User: What surface does this antibody Fv cover on its target, a YCII-related domain-containing protein from Actinomycetota?

Target: MAEVVVEIHVPMVPVSGPHLWIDRIEEFLTELEEGGDVEVPDDGEEFGDVYVFLLGGAGEEELLAAASRAVSLPDVPAGAFAMVTDDEAPEWGLGRRVDLPLR

Starting design: VH: EVQLVQSGAEVKKPGASVKVSCKASGYTSTRDITHWVRQAPGQGLEWIGGIRPDRGRTYYRRKFQGRVTMTADTSTSTVYMELSSLRSEDTAVYYCARGPRRRYFTRYGFAYWGQGTLVTVSS VL: DVQVTQSPSSLSASVGDRVTITCRSSQSIDPSSITKGLSWYLHKPGKAPQLLIYDISKRASGVPDRFSGSGSGTDFTLTISSLQPEDFATYYCLQSSRYTSTFGQGTKVEIK

Folding the sequences together gives this model.
């Protein structure tokens, strides 16, 4: 059976210097994984005009809530969205789109 | 198709270090973890560690922590495993290995293997 | 580190026999986990190991259907439904996570 994966897509905006919010989100997700709430199946990666983070190991509702908290961290660019997909998807960006943060 | 080609056999004295290379060709990514596995004579397979080249991130089995160093040269698609303070029990065939390149692949096994490098540690 | 124990350490069988090898891990693999896996390998002297089964029960490309994997929790099984002469080898399970991996000690299968 395919397991739910949530992809967190965050628009990359030009900055002079590193995108500090990437490290901030990665640290936040790592803390959630250490707490046993979610799993982080791989490190994040640039994908076109966005940076993508991955979440799994829990139900869709829990993964979306974690994604919403991640994009609400300081200095995260606006326009983030989740793709609700699964661990058998052949590429990123498939599945159902959900705007982030959640309402 | 991924191919992994390792450096040739080595003979070392106790206390020395050895550095084995693993060059990848075919469809590869700097995000793909290269794992190192050894088999000593009469023994089973033993996972040593792995390296993700793009960030230089390494993962070592506790037994080897402090004696093993893995590095990568992304410009040549080559990773290296260096084992220091060699002892006779480090005599083994050393393999590099990788899983298939997939974005959701944490549950895949090691599909691609190097040919092996014999390291002999003798007085 | 995770401990992984295989059983038996060795066995002898005839061509056509059904062979079962078990693997027990000190760490449970949650069915919903996407970061942990259990895989099986065949290893012959002078050759690199060959992946047979990944993700507990999925056959790798080109692996004959006489090989199957099953299990859950901490207990996993490799089955060869009808042993062939080329199946003489040592078999290993590997418990993997995102960060580390551990092989079982191996099971040597000898053909009469």
């Amino acid at each position: 059976m395919a397991e739910v994966v949530v992809e967190i897509h965050v628009p990359m905006v030009p900055v002079s210097g590193p995108h500090l919010w990437i490290d901030r989100i990665e640290e936040f997700l790592t803390e959630l994984e250490e707490g046993g709430d979610v799993e982080v199946p791989d490190d994040g990666e640039e994908f076109g005009d966005v940076y993508v983070f991955l979440l799994g190991g829990a139900g869709e509702e829990e993964l979306l809530a974690a994604a919403s908290r991640a994009v609400s961290l300081p200095d995260v660019p606006a326009g983030a969205f989740a793709m609700v997909t699964d661990d058998e998807a052949p590429e990123w960006g498939l599945g159902r789109r959900v705007d982030l943060p959640l309402r | 198709e991924v191919q992994l080609v390792q450096s040739g056999a080595e003979v070392k004295k106790p206390g020395a270090s050895v550095k084995v290379s693993c060059k990848a060709s075919g469809y590869t990514s700097t995000r793909d973890i290269t794992h190192w596995v050894r088999q000593a004579p009469g023994q089973g397979l033993e996972w040593i560690g792995g390296i993700r080249p793009d960030r230089g991130r390494t993962y070592y089995r506790r037994k080897f922590q402090g004696r093993v160093t893995m590095t990568a040269d992304t410009s040549t698609s080559t990773v290296y495993m260096e084992l220091s303070s060699l002892r006779s029990e480090d005599t083994a065939v050393y393999y590099c290995a990788r899983g298939p390149r997939r974005r959701y692949f944490t549950r895949y096994g090691f599909a691609y293997w190097g040919q092996g490098t014999l390291v002999t540690v003798s007085s | 580190d995770v401990q992984v124990t295989q059983s038996p350490s060795s066995l002898s069988a005839s061509v056509g026999d059904r062979v079962t090898i078990t693997c027990r891990s000190s760490q449970s693999i949650d069915p919903s986990s996407i970061t942990k896996g259990l895989s099986w390998y065949l290893h012959k002297p002078g050759k690199a190991p060959q992946l047979l089964i990944y993700d507990i029960s999925k056959r790798a490309s080109g692996v004959p259907d006489r090989f199957s994997g099953s299990g859950s929790g901490t207990d996993f099984t490799l089955t060869i439904s009808s042993l062939q002469p080329e199946d003489f080898a040592t078999y290993y399970c590997l418990q993997s996570s995102r960060y580390t991996s551990t092989f079982g000690q191996g099971t040597k299968v000898e053909i009469k």

Advisor: It covers an acidic surface, largely the target loop from Glu39 to Gly44, the neighboring strands and helix, and a second loop bearing Asp87 and Trp92. All structures and binding effects here are computed estimates, not measurements. Numbering is sequential along each chain, and binder residues are marked VH or VL.

User: Call the best design at each point the parent. Is VL Ile34Leu predicted to strengthen or weaken binding?

Advisor: It is predicted to strengthen it, so this design becomes the parent. In CDR-L1, both side chains rest against target Glu3 and Pro41, and the backbone hydrogen bond to Glu39 persists, but leucine trades Gly56 for Asp87. Elsewhere, VH Arg52, Arg57 and Tyr59 gain polar contacts with target Gly44, Glu26 and Asp43, respectively, while VL Thr35 loses its backbone bond to Glu39. Leucine's different branching may let the whole Fv settle better.

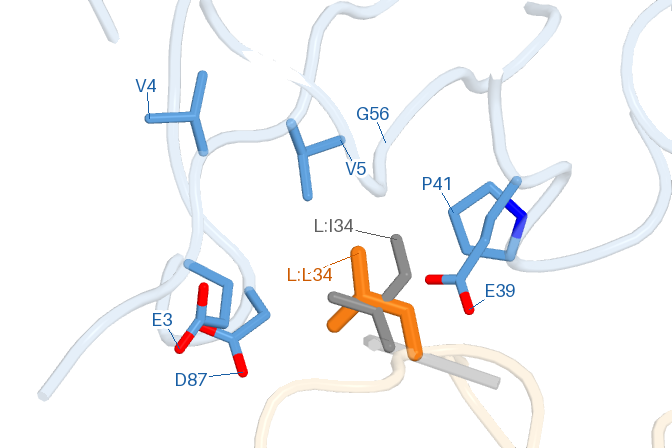
VL Ile34Leu near target Glu3, Pro41, Gly56 and Asp87, with the old side chain gray, the new one orange and target residues blue. These views use one predicted model apiece and draw its polar contacts as dashes; the text goes by what most predictions agree on, which may be fewer bonds.

User: Is VH Arg55Tyr worth synthesizing if I want tighter binding?

Advisor: No, it is expected to bind worse. The CDR-H2 arginine hydrogen-bonds to target Tyr51, whereas tyrosine only grazes that residue and Gly44 through Glu46. VH Arg103 and Phe105 lose contacts too. A flexible, positive side chain probably suits these acidic surroundings better than a ring.

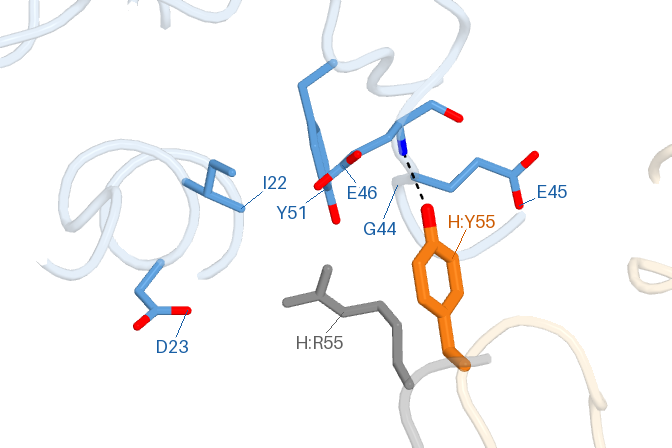
VH Arg55Tyr with target Asp23, Glu45, Glu46 and Tyr51.

User: Can VH Arg52Lys out-bind the parent?

Advisor: No, it roughly ties in the prediction, so arginine stays. This CDR-H2 arginine forms a salt bridge with target Asp43 and a hydrogen bond to the Gly44 backbone. Lysine pairs with Asp42 instead, as CDR-H3 gains some contacts and loses others. With adjacent aspartates available, charge may matter more here than shape.

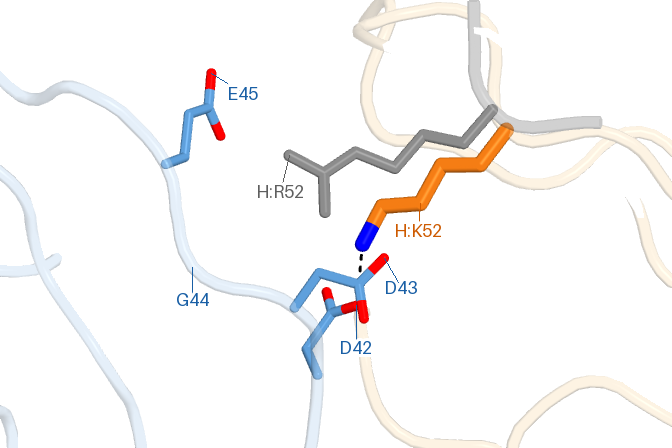
VH Arg52Lys beside target Asp42, Asp43 and Gly44.

User: Does VL Thr35Arg help or hurt?

Advisor: It hurts predicted binding badly. The CDR-L1 threonine lies against target Glu39 and hydrogen-bonds to it. Arginine might seem a natural partner for glutamate, but this design has no reliable docked arrangement, so poor fit of the longer side chain is only a guess.

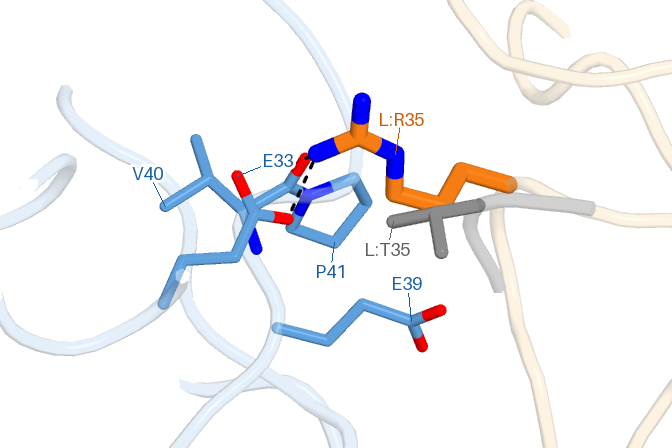
VL Thr35Arg with target Glu33, Glu39 and Pro41.

User: Following VL Leu34His, how does the binder compare with the parent?

Advisor: It is predicted to bind far worse. Leucine nestles among target Glu3, Pro41 and Asp87, while the histidine complex is too uncertain to assign contacts. Since isoleucine also packs here, the site seems to prefer an aliphatic side chain to a polar ring.

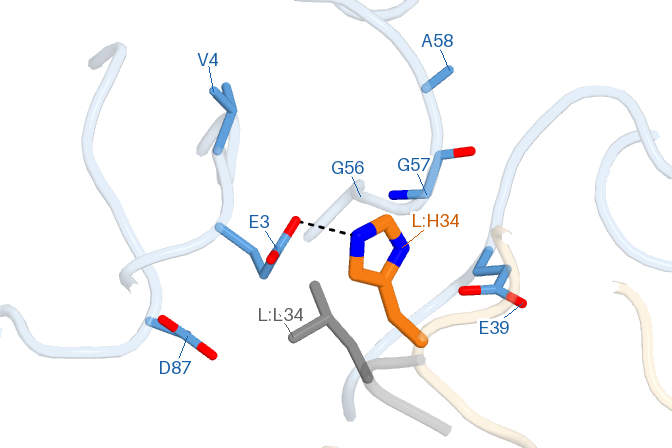
VL Leu34His with target Glu3, Glu39, Gly56 and Asp87.

User: Label VL Arg98Asn as a gain, a loss or neutral for binding.

Advisor: A large predicted loss. From CDR-L3, arginine forms salt bridges with target Glu33 and Asp43, hydrogen-bonds to the Val40 backbone and lies along Val40 and Asp42. No trustworthy placement emerges with asparagine, which presumably lacks the reach and charge to link the target's helix and loop.

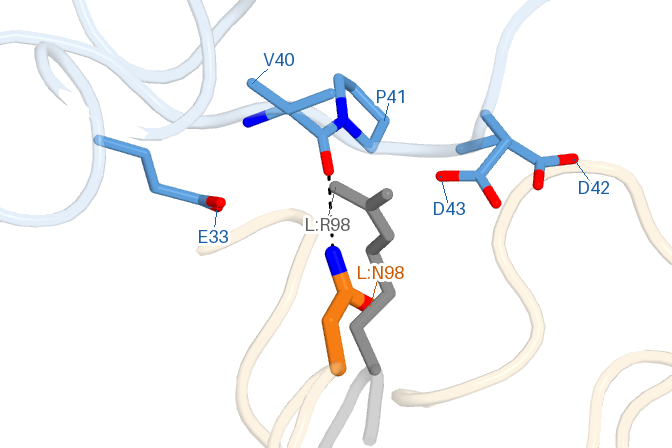
VL Arg98Asn with target Glu33, Val40, Asp42 and Asp43.

User: Should I expect VH Tyr104Leu to strengthen or weaken binding?

Advisor: Expect it to weaken binding. The CDR-H3 tyrosine presses against target Val5, Pro41 and Asp87, and its backbone hydrogen-bonds to Asp42. Leucine merely brushes Pro41 and Asp42. Neighboring VH Phe105 shifts from Asp42 to Pro41 and Asp87, apparently without making up for the missing ring.

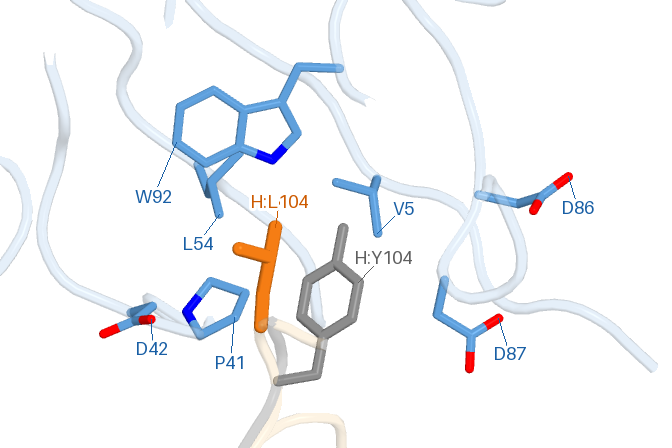
VH Tyr104Leu near target Val5, Pro41, Asp42 and Asp87.

User: Is VH Tyr104His worth making for tighter binding?

Advisor: No, its predicted binding is worse. Histidine leans on target Trp92 and gives up tyrosine's contacts with Val5, Pro41, Asp42 and Asp87. VH Arg31 also loses its salt bridge to Asp42. Together with leucine, this suggests that the partly nonpolar patch needs a larger aromatic side chain.

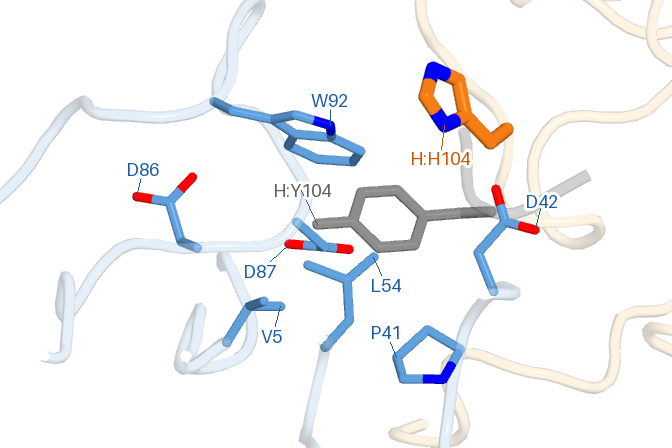
VH Tyr104His near target Val5, Pro41, Asp87 and Trp92.

User: Can VL Ser33Tyr bind more tightly than the parent?

Advisor: No, it is predicted to fall far short. The CDR-L1 serine hydrogen-bonds to target Glu39. Tyrosine carries its hydroxyl much farther out and may not fit, though the binder's position is too doubtful to confirm that.

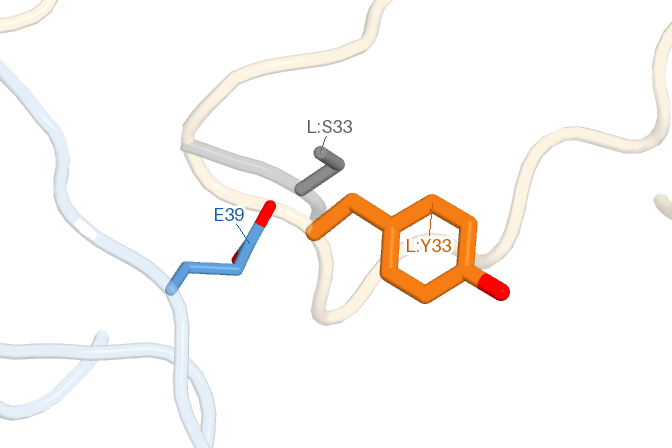
VL Ser33Tyr beside target Glu39.

User: Does VL Thr35Ile help or hurt?

Advisor: It hurts greatly in the prediction. Isoleucine keeps threonine's branching but lacks the hydroxyl that bonds to target Glu39. There is no dependable complex to inspect, but the outcome suggests that branching alone is insufficient.

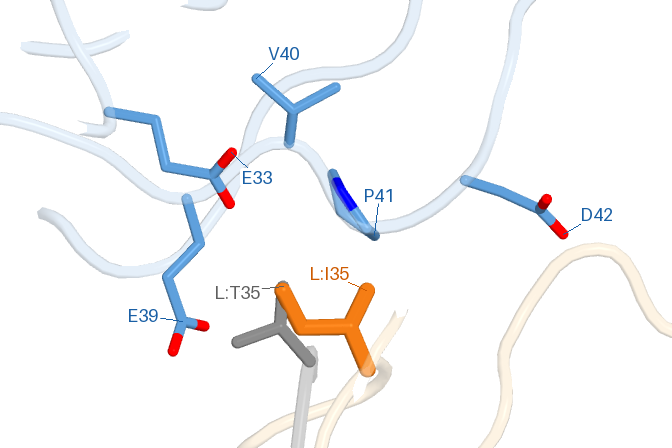
VL Thr35Ile laid onto the parent's pose, with target Glu33, Glu39 and Pro41.

User: With VL Thr35Lys, how does binding compare with the parent's?

Advisor: It is modelled as worse, though less severely than with arginine or isoleucine. Lysine still touches target Glu39 and adds a salt bridge to Glu33, but the Glu39 hydrogen bond disappears. All three replacements point toward a need for threonine's compact, hydroxyl-bearing side chain.

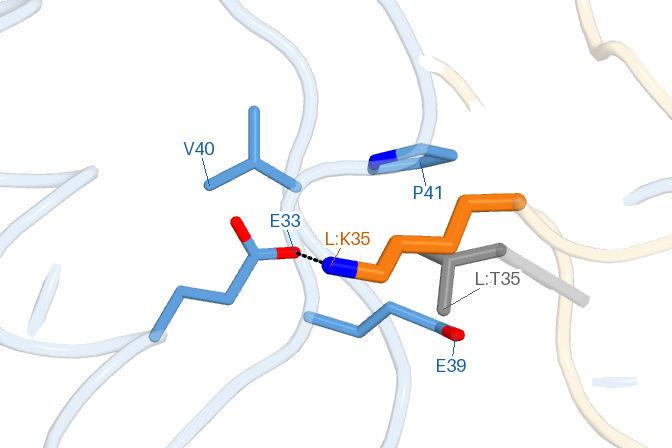
VL Thr35Lys with target Glu33 and Glu39.

User: Is VL Ser33Thr a gain, a loss or neutral?

Advisor: A predicted loss. Threonine keeps a hydroxyl, yet serine's hydrogen bond to target Glu39 gives way to a glancing contact, and VL Thr35 loses its bond to Glu39 as well. Given the tyrosine result, even an added methyl seems too bulky here.

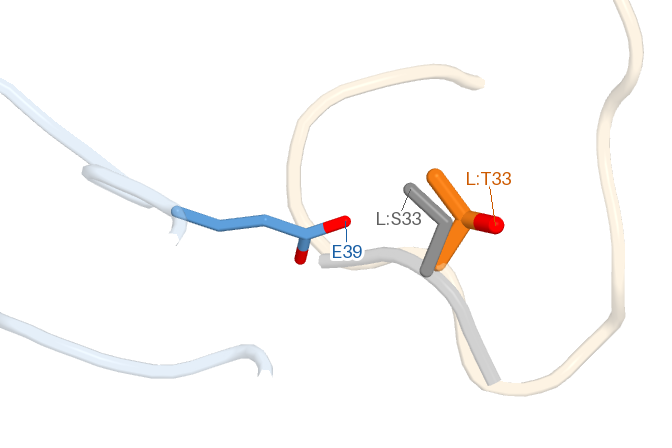
VL Ser33Thr beside target Glu39.

User: Is VH Arg31Tyr predicted to strengthen or weaken binding?

Advisor: It is predicted to strengthen it greatly, and this design becomes the parent, retaining VL Ile34Leu. The CDR-H1 arginine forms salt bridges with target Asp42 and Glu45 and bonds to the Asp43 backbone. Tyrosine keeps the packing against Glu45 and hydrogen-bonds to the Glu46 backbone. Meanwhile, VH Arg102 takes over the Asp42 salt bridge and the Asp43 backbone bond. Tyrosine plausibly secures the strand while freeing the acidic loop for another arginine, outweighing contacts lost with target Ala89 and Glu3.

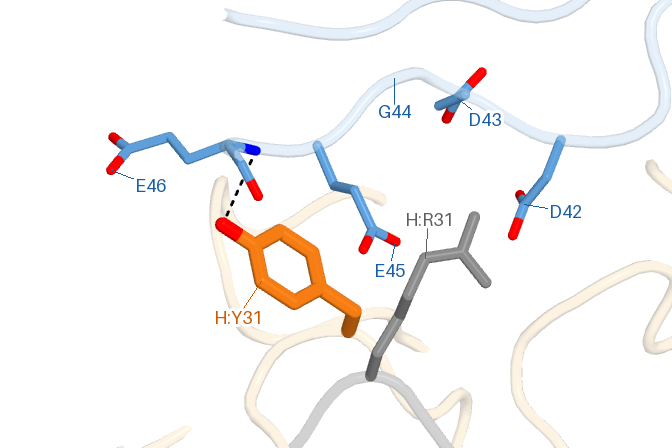
VH Arg31Tyr with target Asp42, Asp43, Glu45 and Glu46.

User: Is VH Arg107Lys worth synthesizing for higher affinity?

Advisor: No, its predicted affinity is lower. Either CDR-H3 residue forms a salt bridge with target Asp87, so that contact does not explain the difference. VH Arg102, however, loses its hold on target Asp42 and Asp43, which suggests an indirect effect through the shape of CDR-H3.

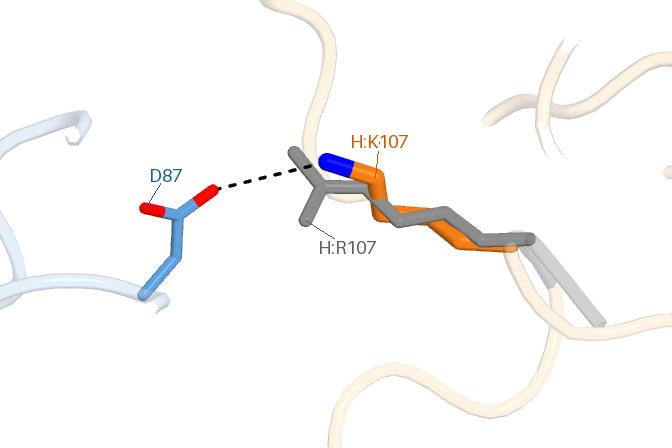
VH Arg107Lys beside target Asp87.

User: Can VL Arg98Lys out-bind the parent?

Advisor: No, its computed binding falls short. Lysine preserves the links to target Glu33 and the Val40 backbone, but loses the Asp43 salt bridge and the packing along Val40 and Asp42. VH Arg102 and Arg103 also lose hydrogen bonds. The setback is milder than with asparagine, so charge likely does part of the job, with arginine's broad guanidinium group needed to span the acids.

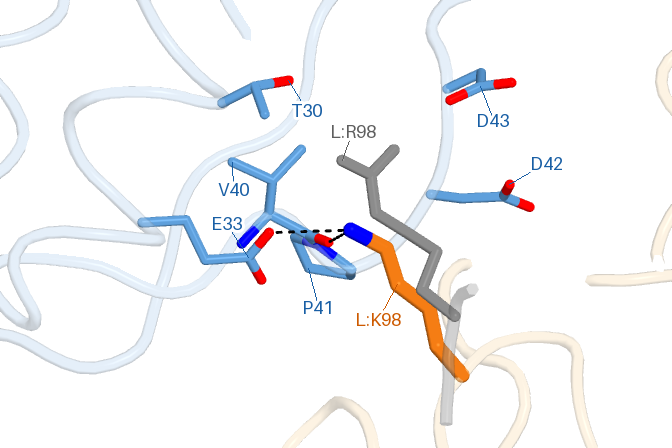
VL Arg98Lys with target Glu33, Val40, Asp42 and Asp43.

User: Does VH Asp54His help or hurt?

Advisor: It hurts predicted binding severely. The CDR-H2 aspartate only skims target Gly44 and Tyr51, and histidine hardly meets Glu45. Nearby VH Arg52, however, loses its packing against target Asp43 and its hydrogen bonds to the Asp43 and Gly44 backbones. Aspartate may hold that arginine, or its loop, in position.

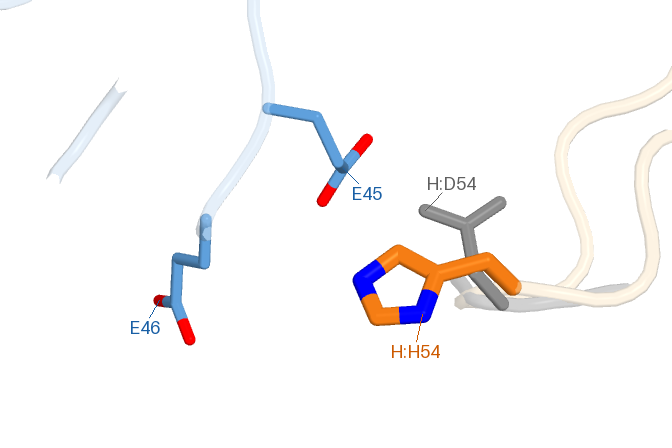
VH Asp54His near target Glu45 and Glu46, with the parent laid onto the new pose.

User: Which design ranks best overall, and what does this target want from a binder?

Advisor: The best combines VL Ile34Leu with VH Arg31Tyr. It is predicted to bind far better than the starting design, with a confidently modelled interface.

Its sequence: VH: EVQLVQSGAEVKKPGASVKVSCKASGYTSTYDITHWVRQAPGQGLEWIGGIRPDRGRTYYRRKFQGRVTMTADTSTSTVYMELSSLRSEDTAVYYCARGPRRRYFTRYGFAYWGQGTLVTVSS VL: DVQVTQSPSSLSASVGDRVTITCRSSQSIDPSSLTKGLSWYLHKPGKAPQLLIYDISKRASGVPDRFSGSGSGTDFTLTISSLQPEDFATYYCLQSSRYTSTFGQGTKVEIK

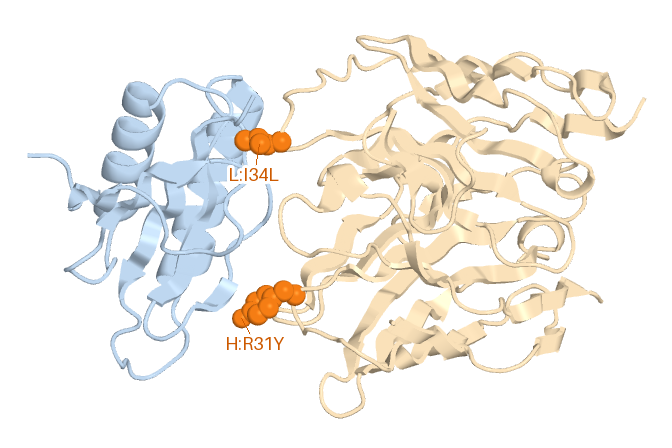
The whole final complex, with the target pale blue, the binder pale orange and the side chains from VL Ile34Leu and VH Arg31Tyr as orange spheres.

The predictions favor well-placed arginines against the target's acids: VL Arg98 between Glu33 and Asp43, VH Arg107 at Asp87, VH Arg55 at Asp23 in the final complex, and VH Arg52 and Arg102 along Asp42 and Asp43. Of the arginines exchanged for lysine, only VH Arg52 tolerates it. Around target Glu39, they favor the small hydroxyl-bearing VL Ser33 and Thr35. For packing, they favor aliphatic VL Leu34 against target Pro41, aromatic VH Tyr104 over Val5 and Pro41, and VH Tyr31 against Glu45.

They argue against extra bulk at VL positions 33 and 35, a polar ring at VL 34, smaller side chains at VL 98 or VH 104, tyrosine at VH 55, and histidine in place of VH Asp54, despite that residue's slight contact. Even on this acidic target, positive charge appears to help only where its shape fits.